# Editing a minibinder against a NIPSNAP domain protein

The starting design is a 76-residue minibinder that rests its first and third helices and its C-terminal loop against a NIPSNAP domain-containing protein from Pseudomonadota. All structures and changes in binding described here are computed predictions, not experimental observations.

Target sequence, possibly a single domain of the protein: MTRLVEIRTYRLKPGVAEAFHHAVHTVAVPMLKSRNMDVVAYGHSDHEEATYYLIRSYASRAALEAEQDAFYGSSEWKNGPRAELVDRIETYMNTLIWLSEDAIISMRELNKA

Starting design: SRKRRLTDEELDEIALRFLEELRERFGDDMDDAERYRKAQDYLDRHIHDFAGEGVDEEQVKENLSSTIVYFVKKGF

On binder helix 1, D12 hydrogen-bonds to target S75, L16 and L19 lie against target D69, and R23 forms a salt bridge with that same aspartate. Helix 3 runs past target K78 and R82 and places its Y70 against target D69 and Y72. The binder's last residue, F76, sits in a largely hydrophobic pocket lined by target Y10, F20, V24, A28, L54, Y72, W77 and L85.

## The helical face and the adjoining loop

Trial 1 makes the edits L11M/V69L. Binder L11 grazes target S75, and V69 rests against target R82. The pair is predicted to be harmless but no improvement, so the starting design remains the working design. Both new side chains only brush the target, and binder S66 loses its hydrogen bonding to target R82.

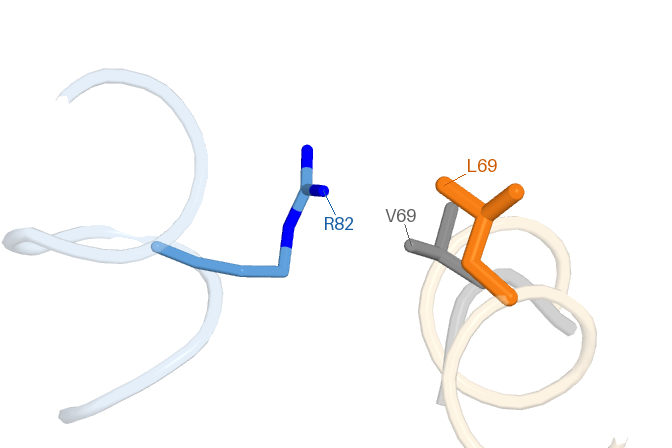
V69L beside target R82, with the old side chain in gray, the new one in orange and the target in blue. Dashes in these pictures mark polar contacts in a single prediction; only those that persist from model to model count as bonds in the text.

Trial 2, D8N/V69S, replaces the aspartate lying against target S75 and the valine against target R82. It is predicted to be helpful and becomes the working design. Binder N8 keeps the old contact, S69 takes over from S66 in hydrogen-bonding to target R82, and A15 now meets target G73. A small hydroxyl group may suit the arginine better than valine does, although neither edit is tested alone.

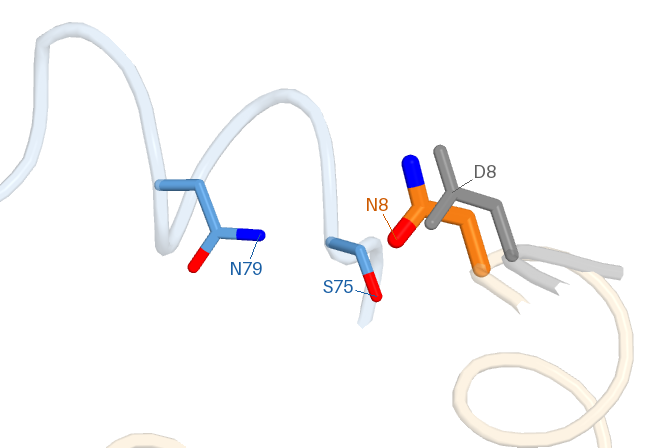
D8N with target S75 and N79.

In trial 3, L19Q/G75I changes the leucine against target D69 and a loop glycine that lightly touches target R8, Y10, V86, I89 and Y92. This is predicted to be severely damaging. Binder Q19 hydrogen-bonds to the backbone of target D69, and I75 contacts target V86, I89 and Y92, but binder S69 loses its bond to target R82. The contacts do not clearly explain so large a decline.

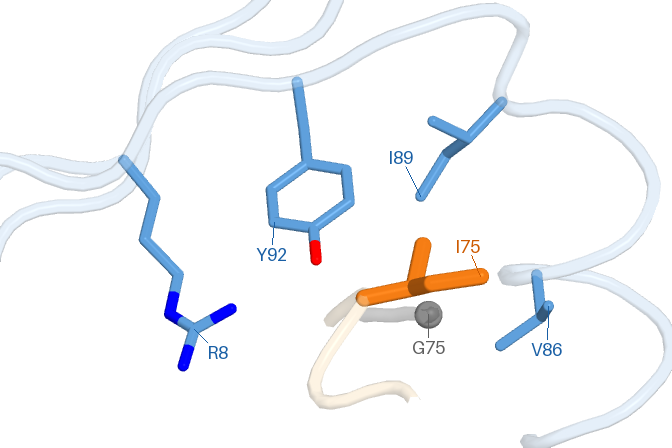
G75I with target R8, V86, I89 and Y92.

## Helix 1 and the target surface from E65 to S75

Trial 4 applies R23D to the arginine that forms salt bridges with target E65 and D69. The edit is predicted to be very harmful, and the binder can no longer be placed reliably. Putting a negative charge beside these carboxylates probably turns attraction into repulsion.

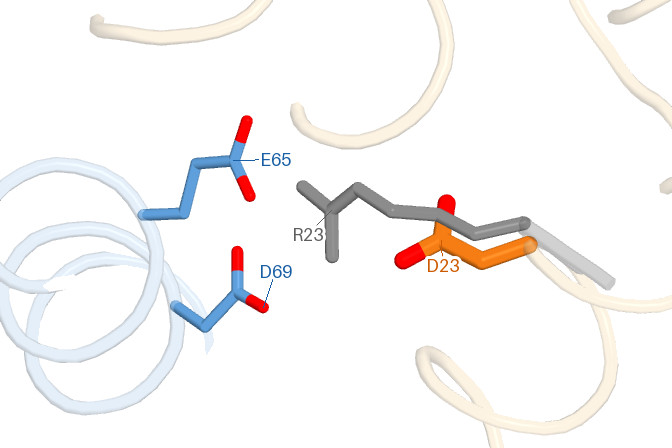
R23D with target E65 and D69.

Binder A15, which lies against target G73, receives the edit A15E in trial 5. This is predicted to be highly damaging, leaving no dependable model of the complex. The close approach to the target backbone likely has room for a methyl group but not a long, charged side chain.

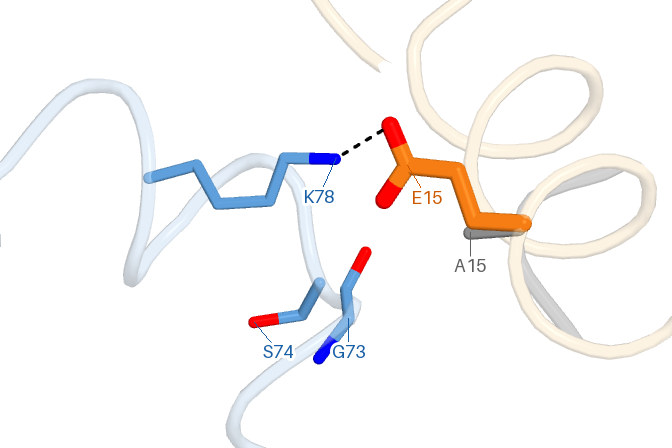
A15E with target G73, S74 and K78.

Trial 6 is L11I/D12P. Binder L11 skims target S75, while D12 contacts target S74 and hydrogen-bonds to the backbone and side chain of target S75. The combination is predicted to be harmful. The binder shifts to a different position, with I11 against target H25 and P12 against target H25, V29 and P30. Proline cannot reproduce the aspartate's hydrogen bonds and may distort the helix, making it the likelier cause.

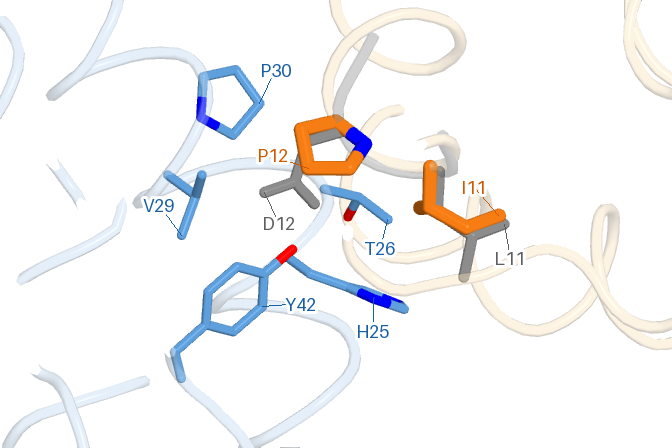
L11I/D12P with target H25, V29 and P30, the old binder laid onto the new pose.

Trial 7, L19K/Y70R, replaces the leucine beside target D69 and the tyrosine that hydrogen-bonds to that aspartate while touching target Q68 and Y72. Together the edits are predicted to be very damaging, and no credible bound arrangement emerges. Positive charge near the aspartate apparently cannot substitute for the original nonpolar and aromatic contacts, though either edit could be responsible.

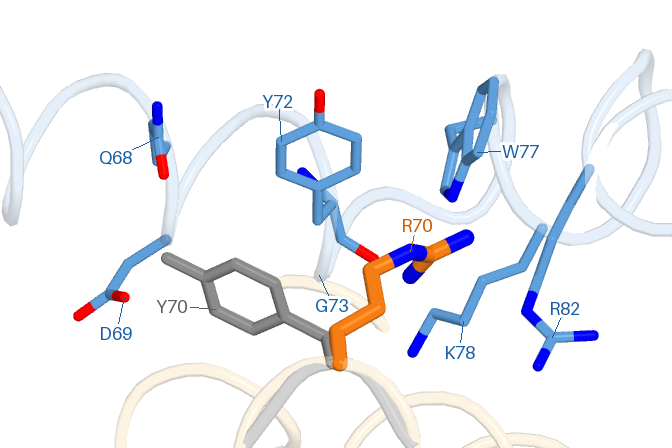
Y70R laid onto the earlier design's pose, with target Q68, D69 and Y72.

Trial 8 makes the single edit D12Y at the aspartate that engages target S74 and S75. It is predicted to be strongly harmful, and the binder's placement becomes uncertain. As trial 6 also suggests, this site seems to need a compact hydrogen-bond acceptor.

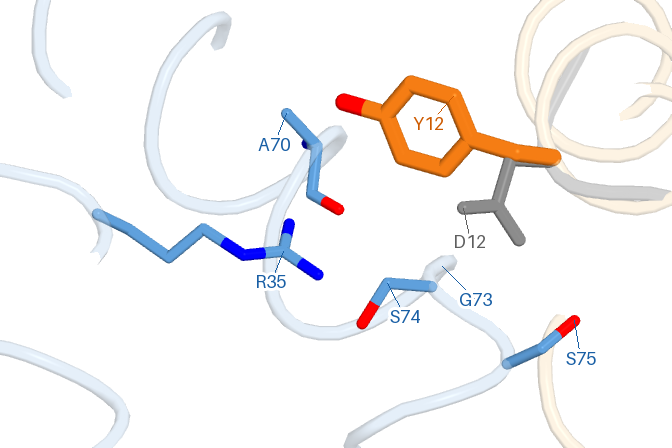
D12Y laid onto the earlier design's pose, with target G73, S74 and S75.

## The C-terminal pocket and the neighboring helical contacts

In trial 9, G75D adds a side chain to the glycine that loosely borders target R8, Y10, V86, I89 and Y92. The edit is predicted to be advantageous and is carried forward. Binder D75 forms a salt bridge with target R82, hydrogen-bonds to target W77 and touches target Y72. These polar partners probably reward a carboxylate in a way unavailable to the isoleucine of trial 3.

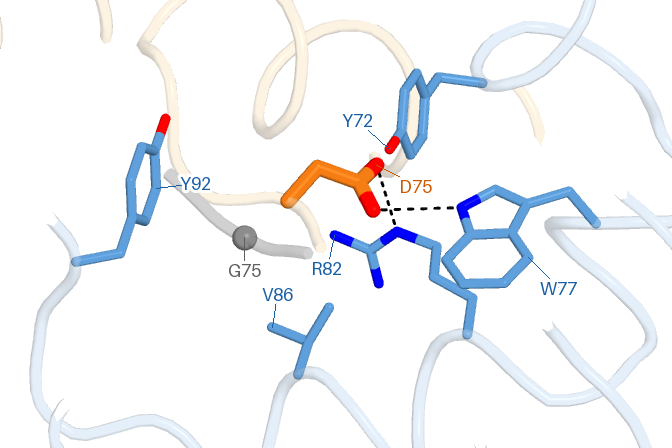
G75D with target Y72, W77 and R82.

Trial 10, N8R, alters the asparagine resting on target S75. The change is predicted to be very harmful. The arginine only grazes target S75 and E76, and binder N63 loses its hydrogen bond to target S75 and its close fit against target K78. A short side chain, whether aspartate or asparagine, may fit this edge better.

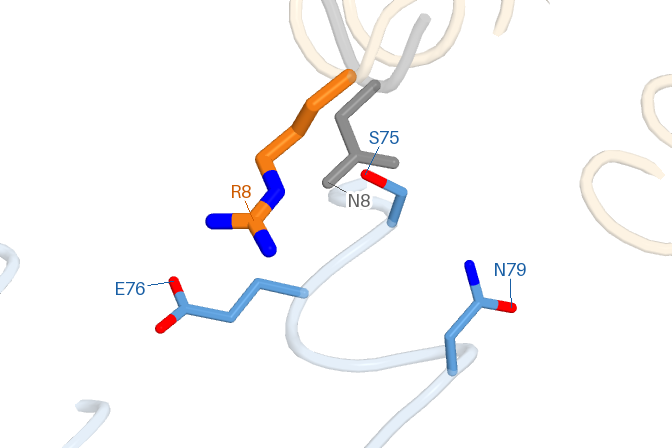
N8R with target S75, E76 and N79.

Trial 11, D12A/S66L, changes the aspartate bonded to target S75 and the serine lying against target K78 and R82. The pair is predicted to be severely damaging and yields no trustworthy complex. Losing the aspartate's hydrogen bonds would fit the earlier results, but crowding by leucine may contribute.

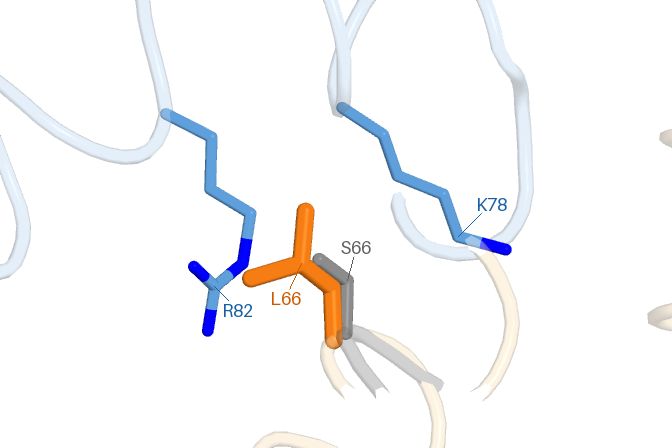
S66L laid onto the earlier design's pose, with target K78 and R82.

With F76M, trial 12 replaces the phenylalanine in the target's hydrophobic pocket. Methionine is predicted to be highly harmful. It still touches target Y10, Y72, W77 and L85 but no longer fits against target F20, V24, A28 or L54. A thin, flexible chain probably fills the cavity less well than an aromatic ring.

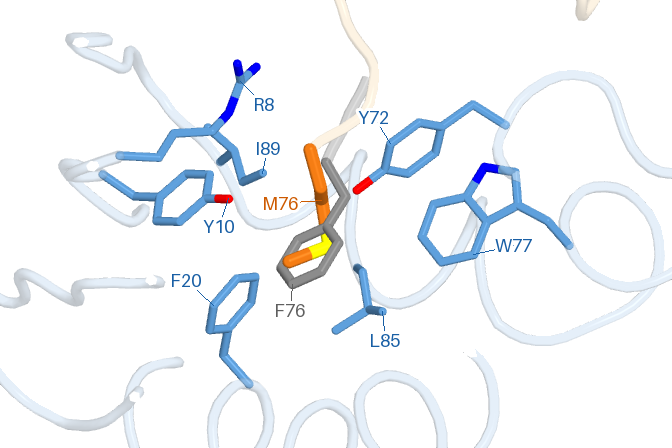
F76M with target Y10, F20, Y72, W77 and L85.

## Helix 3, the loops and their polar partners

Trial 13 is S69R/K73F. Binder S69 hydrogen-bonds to target R82, and the backbone of binder K73 to target Y92. These edits are predicted to be damaging. The new arginine sits close to target R82, and the phenylalanine makes only glancing contact with target Y92. Repulsion between the arginines is a plausible cause, though it is not isolated.

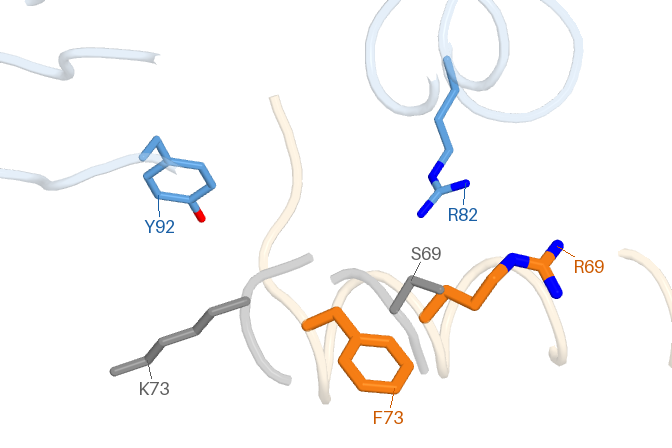
S69R/K73F with target R82 and Y92.

Trial 14, D28E/T67D, changes a loop aspartate with no consistent target contact and a threonine that hydrogen-bonds to target K78. The pair is predicted to be helpful, and both edits join the working design. Binder E28 forms a salt bridge with target R61, and D67 with target K78. The longer reach of glutamate and the new charge beside the lysine may each contribute.

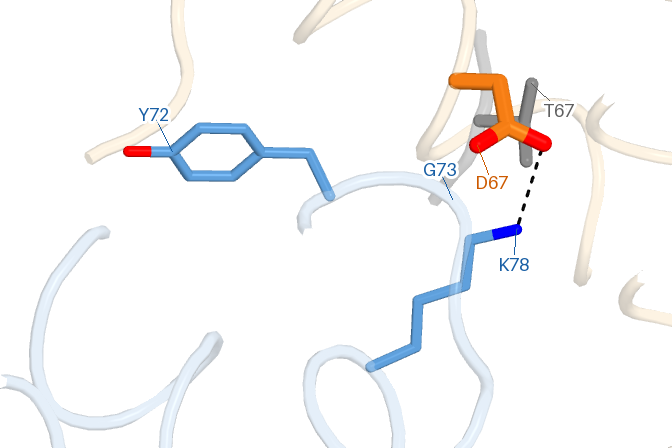
T67D with target Y72, G73 and K78.

In trial 15, R23Q/D67N puts amides in place of the residues that form salt bridges with target D69 and K78, respectively. This is predicted to be strongly damaging. Both amides hydrogen-bond to the same partners, which suggests that charge itself matters at one or both positions.

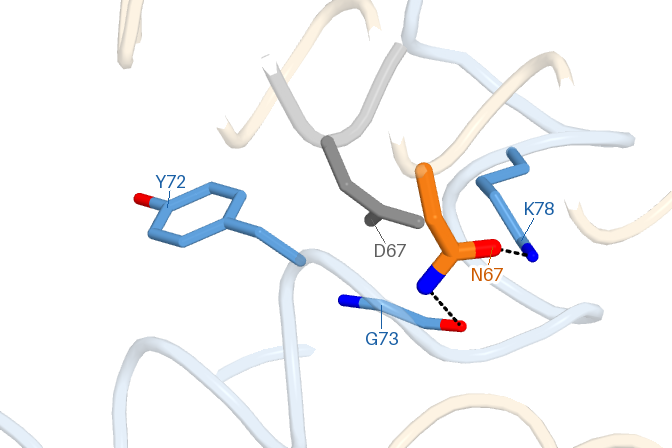
D67N with target Y72, G73 and K78.

Trial 16 applies N63D to an asparagine that hydrogen-bonds to target K78 through its backbone and side chain. The edit is predicted to be harmful. A salt bridge replaces those bonds, while binder K73 and K74 lose their backbone bonds to target R8 and Y92. With binder D67 already paired to the lysine, another carboxylate may add too little to offset the losses.

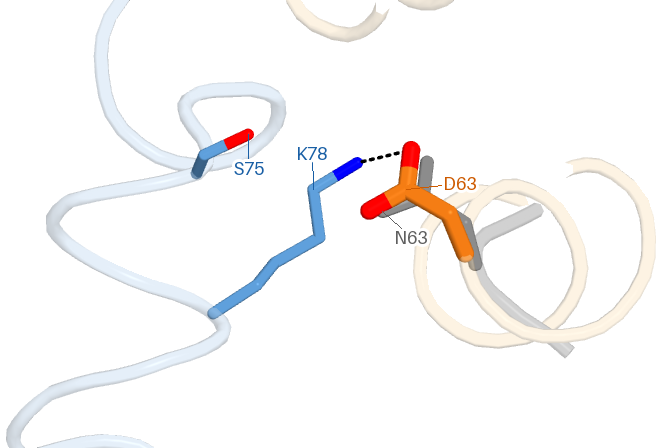
N63D with target S75 and K78.

Binder K74 lies against target Y92 and bonds to it through the backbone. Trial 17 tests K74V, which is predicted to be damaging. Valine touches target R8 and Y92, but the backbone bond disappears, as do those from binder K73 and D75 to target R8. The branched side chain may change the loop's shape.

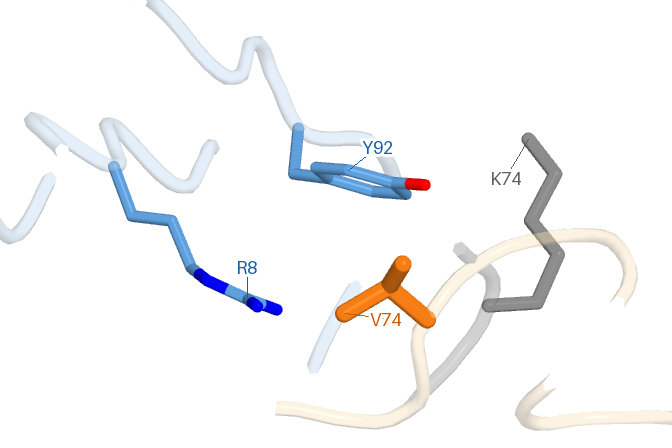
K74V with target R8 and Y92.

Trial 18, N63D/S69R, changes the asparagine bonded to target K78 and the serine that now only brushes target R82. The combination is predicted to be harmful. Binder D63 again pairs with target K78, R69 brings its positive charge near target R82, and S66 loses its contact with that target arginine. The result agrees with trial 16, so the share due to repulsion is unclear.

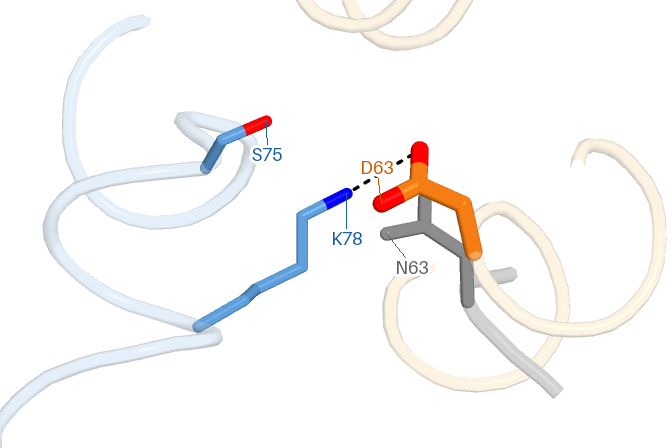
N63D with target S75 and K78.

## The interface as a whole

The best design is that of trial 14, which carries D8N/D28E/T67D/V69S/G75D. Together these edits are predicted to be highly advantageous relative to the start, and the interface is modelled with confidence.

Final design: SRKRRLTNEELDEIALRFLEELRERFGEDMDDAERYRKAQDYLDRHIHDFAGEGVDEEQVKENLSSDISYFVKKDF

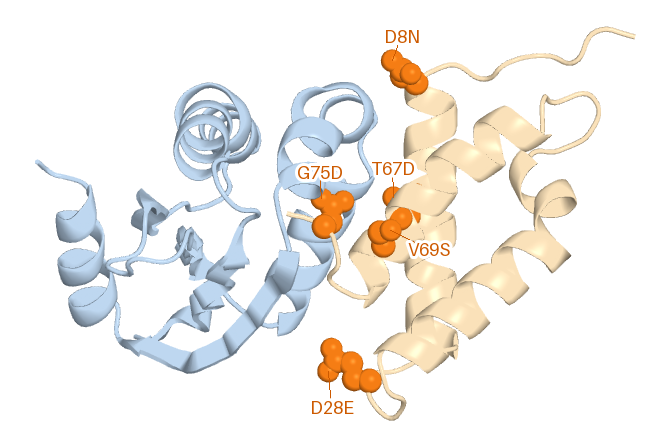
The whole final complex, with the target in pale blue, the binder in pale orange and side chains that differ from the start as orange spheres.

The predictions favor an aromatic anchor supported by well-placed charges. Binder F76 fills the hydrophobic pocket, and D75 beside it engages target W77 and R82. Binder R23 supplies positive charge to target E65 and D69. Acidic residues at binder positions 28 and 67, favored as a pair, meet target R61 and K78.

Along the binder's helices, the predictions favor aspartate at 12, small or short side chains at 8 and 15, and a neutral amide at 63. They also support keeping binder L19, S66, S69 and Y70, although that evidence comes only from combined edits.

The changes to avoid, by these predictions, are bulky residues facing target G73 to S75, like charges beside target D69 or R82, and substitutions that disturb the C-terminal loop's backbone bonds to target R8 and Y92. An added salt bridge is not always favored, particularly where it displaces existing hydrogen bonds to a target residue that already has a charged partner.